The target is thioredoxin-disulfide reductase, possibly a single domain of it: MQTRYSETAPDRAELDALGGPVLVEFGTNWCGFCRAAQAPLAQAYADHPEVRHVKVEDGPGRRLGRSFGVKLWPTLVFMRDGKELARVVRPVDAGEIADGFARIDPPAA

The starting binder is a nanobody, numbered sequentially along its chain: QLQLVESGGGLVQAGGSMRLSCAASRNIIDYIMGWHRQAPGKQRELVAKIFRTVTEYADSVKGRFTISRDNTKNTVYLQMNSLKVEDTAVYYCAAIGILGLDEYWGQGTQVTVSS

Co-folded model of the target and the binder:
């Protein structure tokens, strides 16, 4: 699980080529909602340690966030094999985050 | 730490070809690999990059330059054809980890294109 939002970001096509379950998290290191989301995220993430985490800064002119239509921070985009399956905006608890993880990394059937 | 070492630079006549190599000290499968260049008095610019099968080229080199990689040798190549005097620069290999977004740079290799 990544701890800081990176100023460097991959292009959308590079992110899509990563494969498998990916959580893309948009926000800023100074954002109060972003900081508040970290504990619930860590709680939900504990059951999905194999999900890859890409944590990137968003803002004006940031192409990756624009390509996902990100408007509020934090935004959690749950992807699998280059396809967005769910997103959670400004999560309030681990449950809604866990639902997102389940969409891209479902329990073994 | 990822270490990057460029080779293959030198002097070439306009219209000629040259191939640059970048040897990485470890596996590069999860790195966005790229070539950048800096001409005297200019800002460093992206020339080409590759991640898996995804490639991108600067408009100024499209159709003349080709980036490729050999993951078994942890090496990235830049094939430069139809070279122009304006291609003269120091060429740098760079790597960005796709997950951690950590950046690594080589020391550069000089390419000089004479008319």
């Amino acid at each position: 699980m990544q701890t800081r939002y990176s100023e460097t970001a991959p292009d959308r096509a590079e992110l899509d080529a990563l494969g498998g379950p990916v959580l893309v998290e948009f926000g800023t290191n100074w954002c109060g909602f972003c900081r508040a989301a970290q504990a619930p995220l860590a709680q939900a993430y504990a059951d999905h340690p194999e999900v890859r985490h890409v944590k990137v800064e968003d803002g004006p002119g940031r192409r990756l966030g624009r390509s996902f239509g990100v408007k509020l921070w934090p935004t959690l985009v749950f992807m699998r094999d280059g396809k967005e399956l769910a997103r959670v905006v400004r999560p309030v608890d681990a449950g809604e985050i866990a639902d997102g993880f389940a969409r891209i990394d479902p329990p073994a059937a | 730490q990822l270490q990057l070492v460029e080779s293959g630079g030198g002097l070439v006549q306009a219209g000629g070809s040259m191939r640059l190599s970048c040897a990485a000290s470890r596996n590069i499968i999860d790195y966005i690999m790229g070539w950048h260049r800096q001409a005297p008095g200019k800002q460093r610019e992206l020339v080409a990059k590759i991640f898996r099968t995804v490639t991108e080229y600067a408009d100024s080199v499209k159709g003349r330059f080709t980036i490729s990689r050999d993951n078994t040798k942890n090496t990235v190549y830049l094939q430069m054809n139809s070279l122009k005097v304006e291609d003269t620069a120091v060429y740098y290999c760079a790597a960005i980890g796709i997950l951690g977004l950590d950046e690594y740079w080589g020391q550069g290799t000089q390419v000089t294109v004479s008319s």

All structures and effects described here come from computational predictions assessed at the binding interface, not from measurements.

Design 1 makes the mutation F51Y in the starting nanobody, which is the reference until a better design replaces it. For this variant, binding to the target probably deteriorates sharply. In the reference, F51 of CDR2 rests against target E14, A17 and L18, all in a helix. Tyrosine adds only a hydroxyl, which may be hard to accommodate against this partly nonpolar patch, but the variant cannot be placed reliably enough to tell. F51 stays.

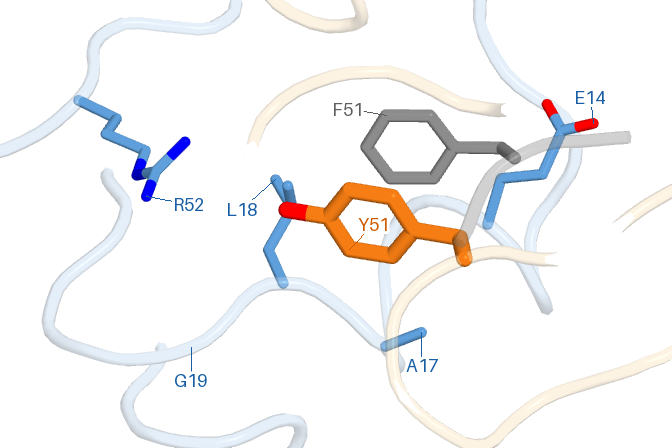
F51Y is shown with the old side chain in gray, the new one in orange, and target E14, A17, L18, G19 and R52 in blue. These views use one predicted model apiece and draw its polar contacts as dashes; some don't hold up in repeat predictions, and the text doesn't count them.

Design 2 combines I98Y, L101S and E103I in CDR3, and its affinity is estimated to be far lower than that of the reference. Binder I98 normally meets target P10, E14 and L18, binder L101 lies along target S6, T8, A9 and P10, and binder E103 hydrogen-bonds to target T8. The mutations add bulk, shrink a nonpolar side chain and remove a hydrogen-bond acceptor, respectively. No dependable binding mode emerges, and the blame cannot be divided among them.

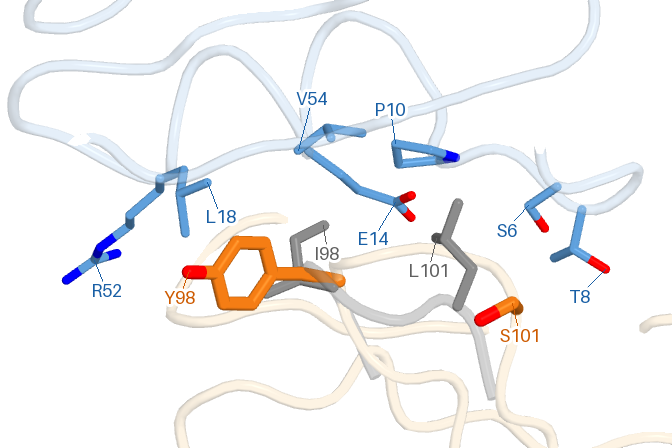
I98Y and L101S, with the variant laid onto the reference pose, appear near target S6, T8, P10, E14 and L18.

Design 3 is the variant I32A, and the predicted verdict is strongly destabilizing for binding. I32 in CDR1 sits against target P10 and E14, where a loop leads into the helix. Alanine is probably too short to fill that space, and the model no longer settles on a clear complex. The reference keeps its isoleucine.

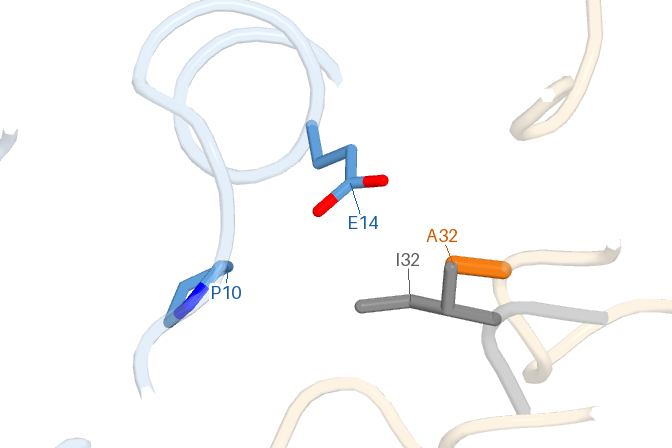
I32A is shown beside target P10 and E14.

The takeaway for design 4, L99E, is that predicted binding deteriorates greatly. L99 in CDR3 leans on target R52, a strand residue. A glutamate might seem a natural partner for that arginine, yet the variant's placement is too uncertain to show any salt bridge. A nearby opposite charge is apparently not enough to make up for the leucine in this background.

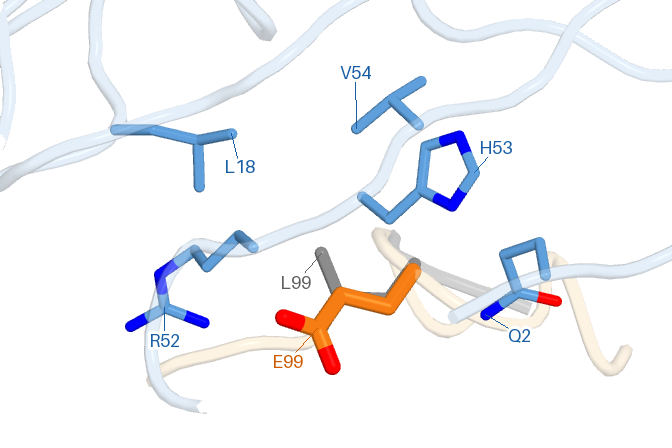
L99E is shown with target Q2, L18, R52, H53 and V54.

Design 5 carries I98F, which, judged against the reference, is predicted to confer much diminished binding. Binder I98 fits among target P10, E14 and L18, whereas the phenylalanine variant finds no well-defined position. Both side chains are hydrophobic, so the likely difficulty is the size and flat shape of the ring.

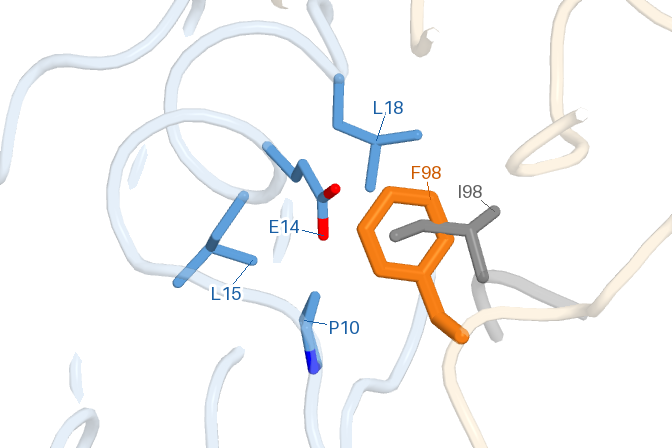
I98F is shown among target P10, E14, L15 and L18.

For design 6, the T55P variant, binding probably deteriorates severely. T55 in CDR2 has no lasting contact with the target, so contacts do not explain the result or the unreliable docking. Proline restricts the backbone and removes an amide hydrogen, which might distort the loop that presents binder F51 and V54.

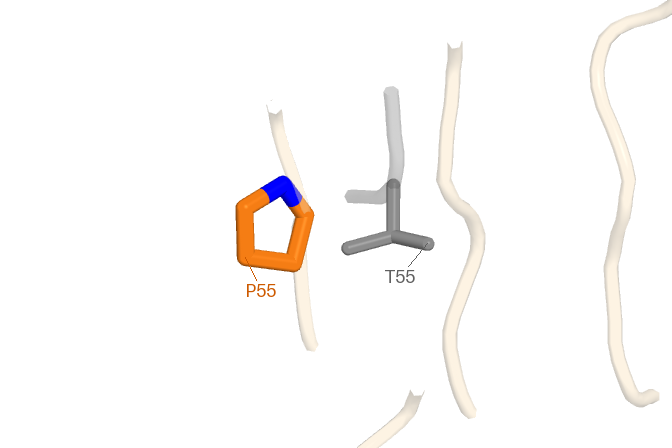
T55P is shown with no target residue close enough to be drawn.

Design 7 makes the mutation L101A, and its affinity is estimated to be far below that of the reference. The leucine covers target S6, T8, A9 and P10, a stretch that a methyl group could not span. With alanine the complex is poorly defined, suggesting that CDR3, as it stands in the starting sequence, depends on that packing.

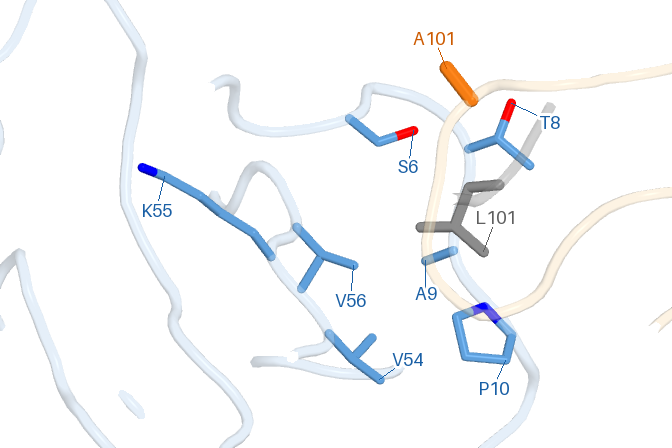
L101A, superimposed on the reference pose, is shown with target S6, T8, A9, P10 and V54.

Design 8 is the variant I96H, with a computed verdict of strongly destabilizing for binding. I96 in CDR3 touches target T8 in the reference. Histidine puts a polar ring in place of a branched hydrocarbon, which could disturb either that contact or the shape of CDR3. The modelled complex is too doubtful to distinguish the two.

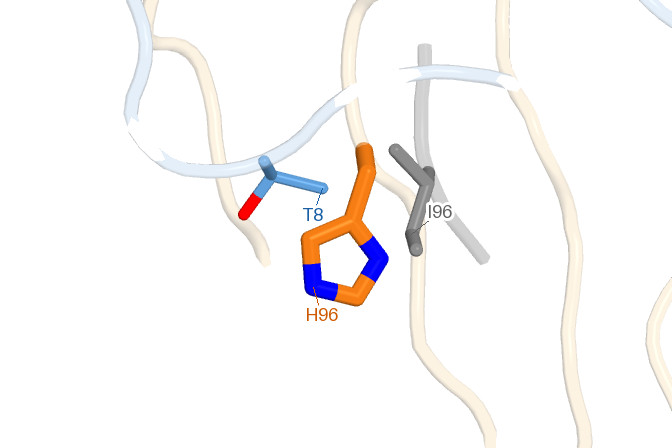
I96H is shown next to target T8.

For design 9, L101W, the takeaway is that binding is expected to deteriorate markedly. Tryptophan offers more nonpolar surface than leucine to target S6, T8, A9 and P10, but yields no convincing arrangement on the target. Since alanine also fares badly as a single mutation, fit seems to matter more than sheer surface at this position.

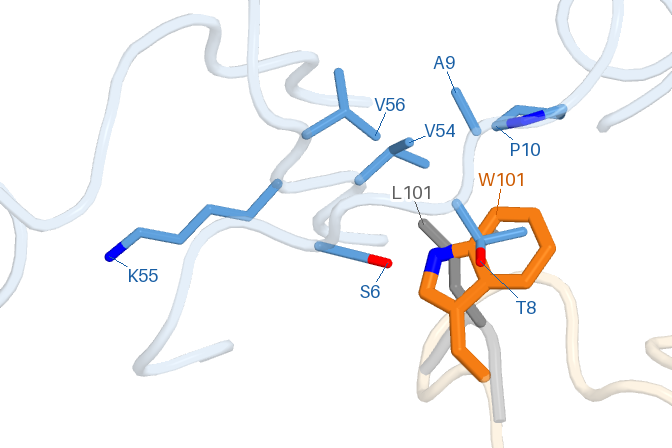
L101W is shown with target S6, T8, A9, P10 and V54.

Design 10 brings together I32H, R52Y and L101Y, which confer much weaker predicted binding than the reference has. Binder R52 in CDR2 lies near target R52, so tyrosine could relieve a repulsion between positive charges. However, the design also puts rings in place of binder I32, against target P10 and E14, and binder L101, along the target loop. Its binding geometry is unresolved, and the separate effect of R52Y is unknown.

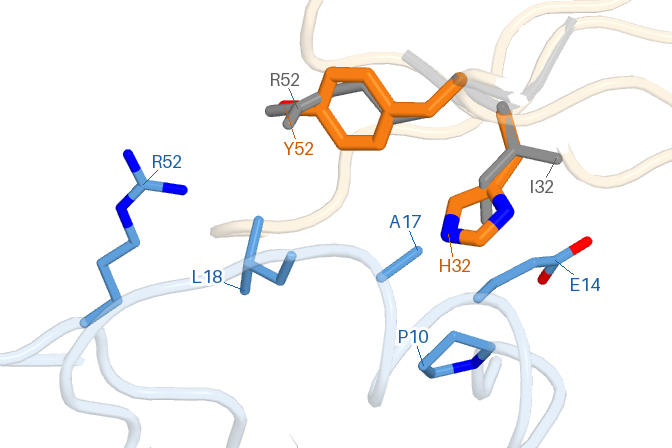
R52Y and I32H, overlaid on the reference pose, appear with target P10, E14, A17, L18 and R52.

For design 11, the I98K variant, binding probably deteriorates steeply. Lysine could in principle pair with target E14, but the isoleucine it replaces also contacts the nonpolar target residues P10 and L18. Burying a charge there plausibly costs more than pairing would return, although no trustworthy structure is obtained to confirm it.

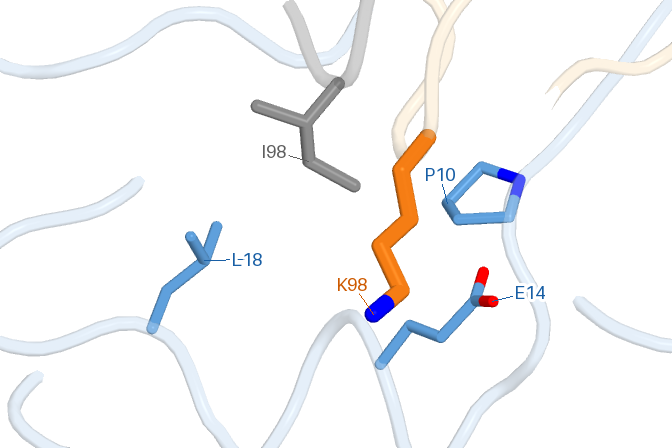
I98K is shown with target P10, E14 and L18.

Design 12 combines K49R, I98M and L101Y, and its affinity is estimated to be much lower than that of the reference. K49 in CDR2 forms salt bridges with target D11 and E14, while binder I98 and L101 both meet target P10. Arginine keeps the charge and methionine the nonpolar character, but all three mutations alter shape. The variant has no clear docking position, and no single mutation can be held responsible.

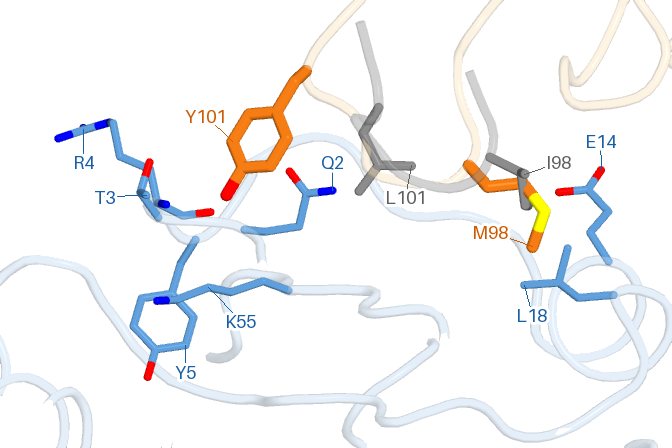
L101Y and I98M, laid onto the reference pose, appear with target Q2, T3, R4, Y5, E14 and L18.

Design 13 carries K49H, L99H and E103Q, and the predicted verdict is heavily destabilizing for binding. A mostly neutral histidine is unlikely to maintain the lysine's salt bridges to target D11 and E14. The other mutations alter the residues that lean on target R52 and hydrogen-bond to target T8. Any of these could contribute, as the new contacts cannot be established. The starting nanobody remains the reference.

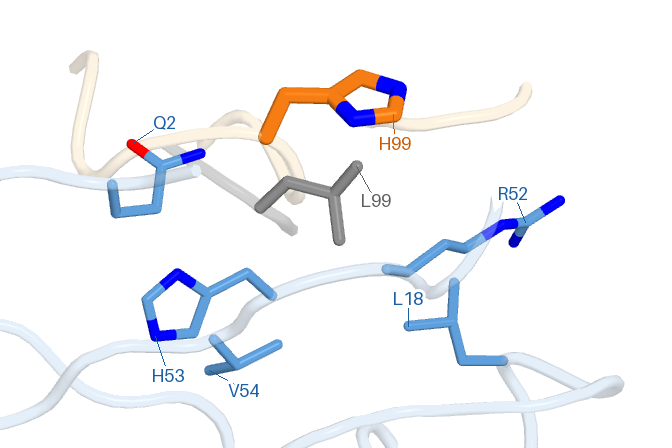
L99H, superimposed on the reference pose, is shown with target Q2, L18, R52, H53 and V54.

Design 14 combines E56S, L99D and L101A, and the takeaway is that predicted binding improves. E56 in CDR2 sits near target D11, another negative charge, whereas serine makes no persistent contact and presumably removes that repulsion. Binder residue 99 leaves target R52, and as aspartate it hydrogen-bonds to target Q2 and lies against target Q2 and V54. Binder A101 gives up the leucine's packing and only grazes target Q2, while the backbone of binder G100 gains a hydrogen bond to target S6.

L101A is very unfavorable alone, as is the similar acidic mutation L99E, so context evidently matters. CDR3 seems to settle differently in this combination, though none of the mutations can take individual credit. All three are carried forward, and design 14 becomes the reference.

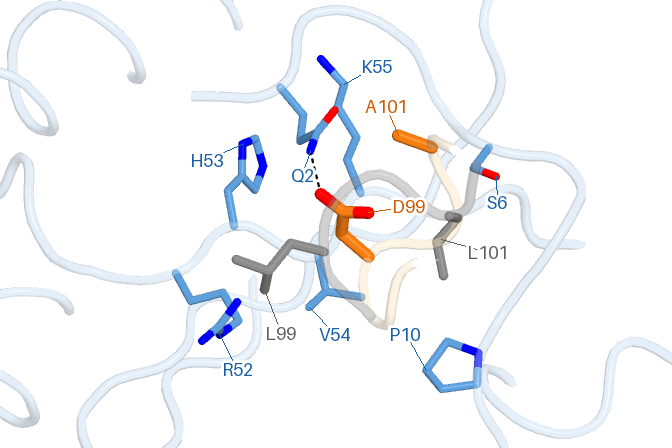
L99D and L101A are shown with target Q2, S6, P10, R52 and V54.

Design 15 introduces D99K, which, judged against the new reference, is expected to confer greatly diminished binding. It replaces the aspartate that engages target Q2 and V54 with a long, positive side chain, leaving the binder without a credible placement. Repulsion from nearby target R52 is one possible cause. The mutation is not kept.

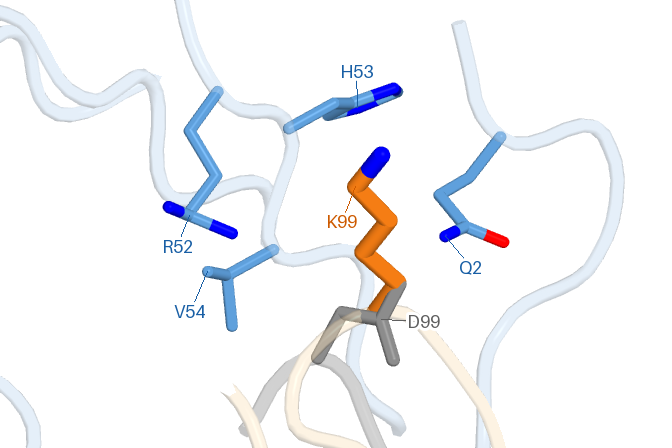
D99K, overlaid on the reference pose, is shown with target Q2, R52, H53 and V54.

For design 16, the A101T variant, binding probably persists about unchanged. Alanine only brushes target Q2, and the somewhat larger threonine makes fuller contact with it, to no evident benefit. In this background, binder position 101 seems to accept either small residue. The reference retains A101.

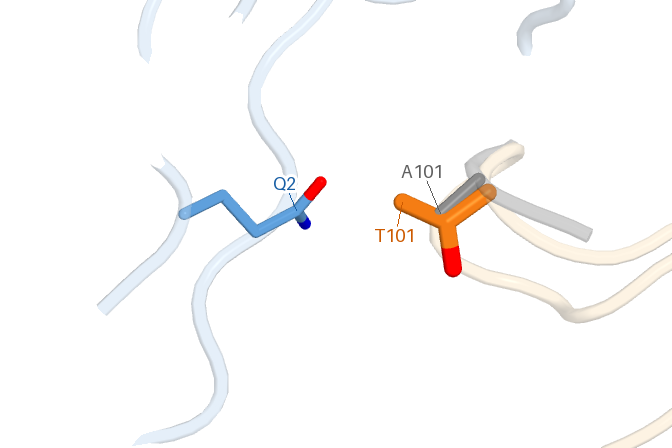
A101T is shown beside target Q2.

Design 17 makes the mutation D99I, and its affinity is estimated to be higher than that of the reference. The aspartate's contacts with target Q2 and V54 give way to isoleucine packing against target L18 and R52. The hydrogen bond to target Q2 is lost, as is the one from the binder G100 backbone to target S6. Nonpolar contact with the leucine and the arginine's hydrocarbon stem probably outweighs these bonds, for which water competes. Design 17 becomes the reference.

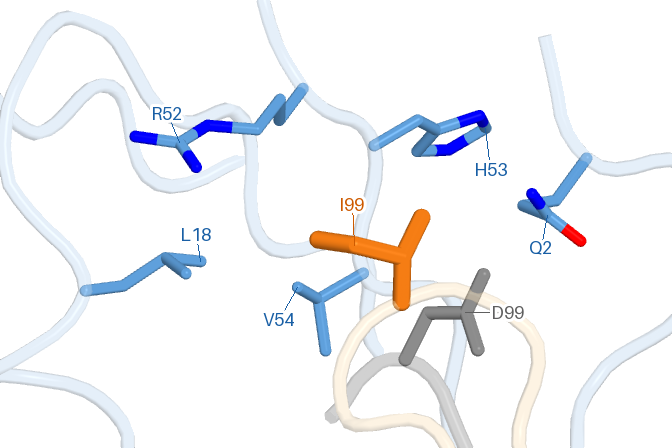
D99I is shown with target Q2, L18, R52, H53 and V54.

Design 18 carries F51M, V54T and I98V, and the computed verdict is strongly destabilizing for binding. In the reference, binder F51 covers target E14, A17 and L18, binder V54 meets target A13, and binder I98 meets target P10 and E14. Each mutation looks modest, but together they remove a ring, add a hydroxyl and shorten a side chain along the same helix. The fit may loosen as a result, though the complex is too uncertain to show where.

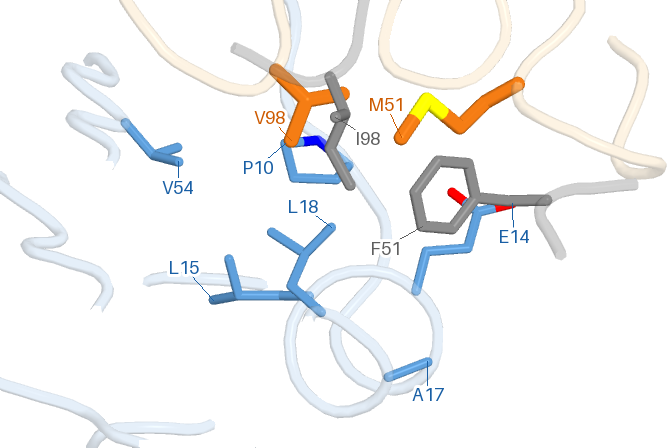
I98V and F51M are shown with target P10, E14, L15, A17 and L18.

For design 19, with K49N, F51I and G100T, the takeaway is that modelled binding deteriorates drastically. Asparagine cannot reproduce the salt bridges to target D11 and E14, and isoleucine lacks the ring that lies on the target helix. Binder G100 scarcely reaches target Q2, but threonine there could restrict the CDR3 backbone. The model offers no firm binding mode, and the three effects cannot be separated. None of the mutations is kept.

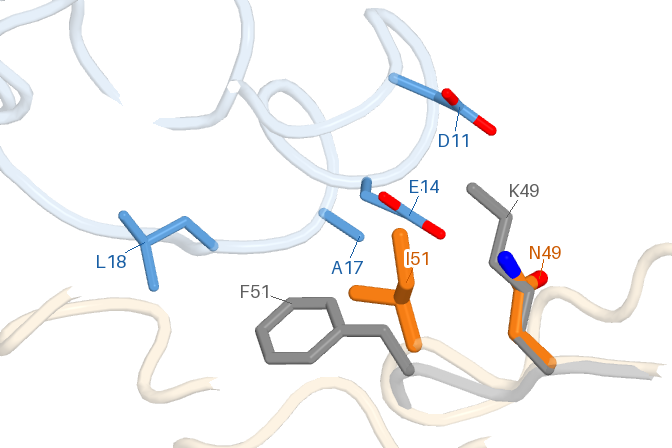
F51I and K49N, laid onto the reference pose, appear with target D11, E14, A17 and L18.

The best design overall is design 17, which differs from the start by E56S, L99I and L101A. Its interface is modelled with confidence, and its predicted binding is far better than that of the starting nanobody.

Its sequence is: QLQLVESGGGLVQAGGSMRLSCAASRNIIDYIMGWHRQAPGKQRELVAKIFRTVTSYADSVKGRFTISRDNTKNTVYLQMNSLKVEDTAVYYCAAIGIIGADEYWGQGTQVTVSS

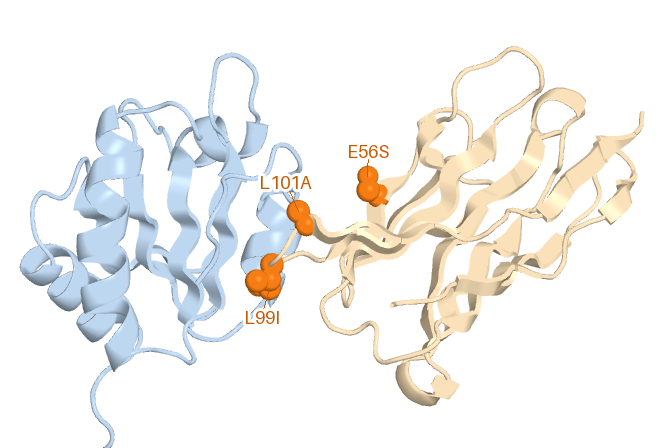
The whole final complex is shown with the target in pale blue, the binder in pale orange, and the side chains changed by E56S, L99I and L101A as orange spheres.

Against this target, the predictions favor closely fitted nonpolar side chains over target P10 and the adjoining helix. Binder I32 and I98 meet target P10 and E14, binder F51 covers target E14, A17 and L18, and binder V54 touches target A13. Binder I99 extends this surface to target L18 and R52, and is preferred to aspartate or lysine in the same background.

Around that patch, the favored design matches the target's charges. Binder K49 pairs with target D11 and E14, and every design that replaces it fares badly, although always alongside other mutations. Binder position 56 holds a neutral serine in place of a glutamate near target D11, a change also tested only in combination. In the final complex, binder D30 forms a salt bridge with target R52, and binder R52 hydrogen-bonds to the backbone of target A17 and L18 despite remaining close to that same target arginine.

The predictions argue against shrinking binder I32, adding a hydroxyl to F51, placing a ring or a positive charge at 98, and introducing proline at 55 or histidine at 96. They also give no support to adding a charge merely because an opposite one is near, as in L99E or I98K. At binder position 101, alanine or threonine is acceptable once positions 56 and 99 have changed, while alanine or tryptophan alone is strongly disfavored in the starting sequence, so these positions are best judged together.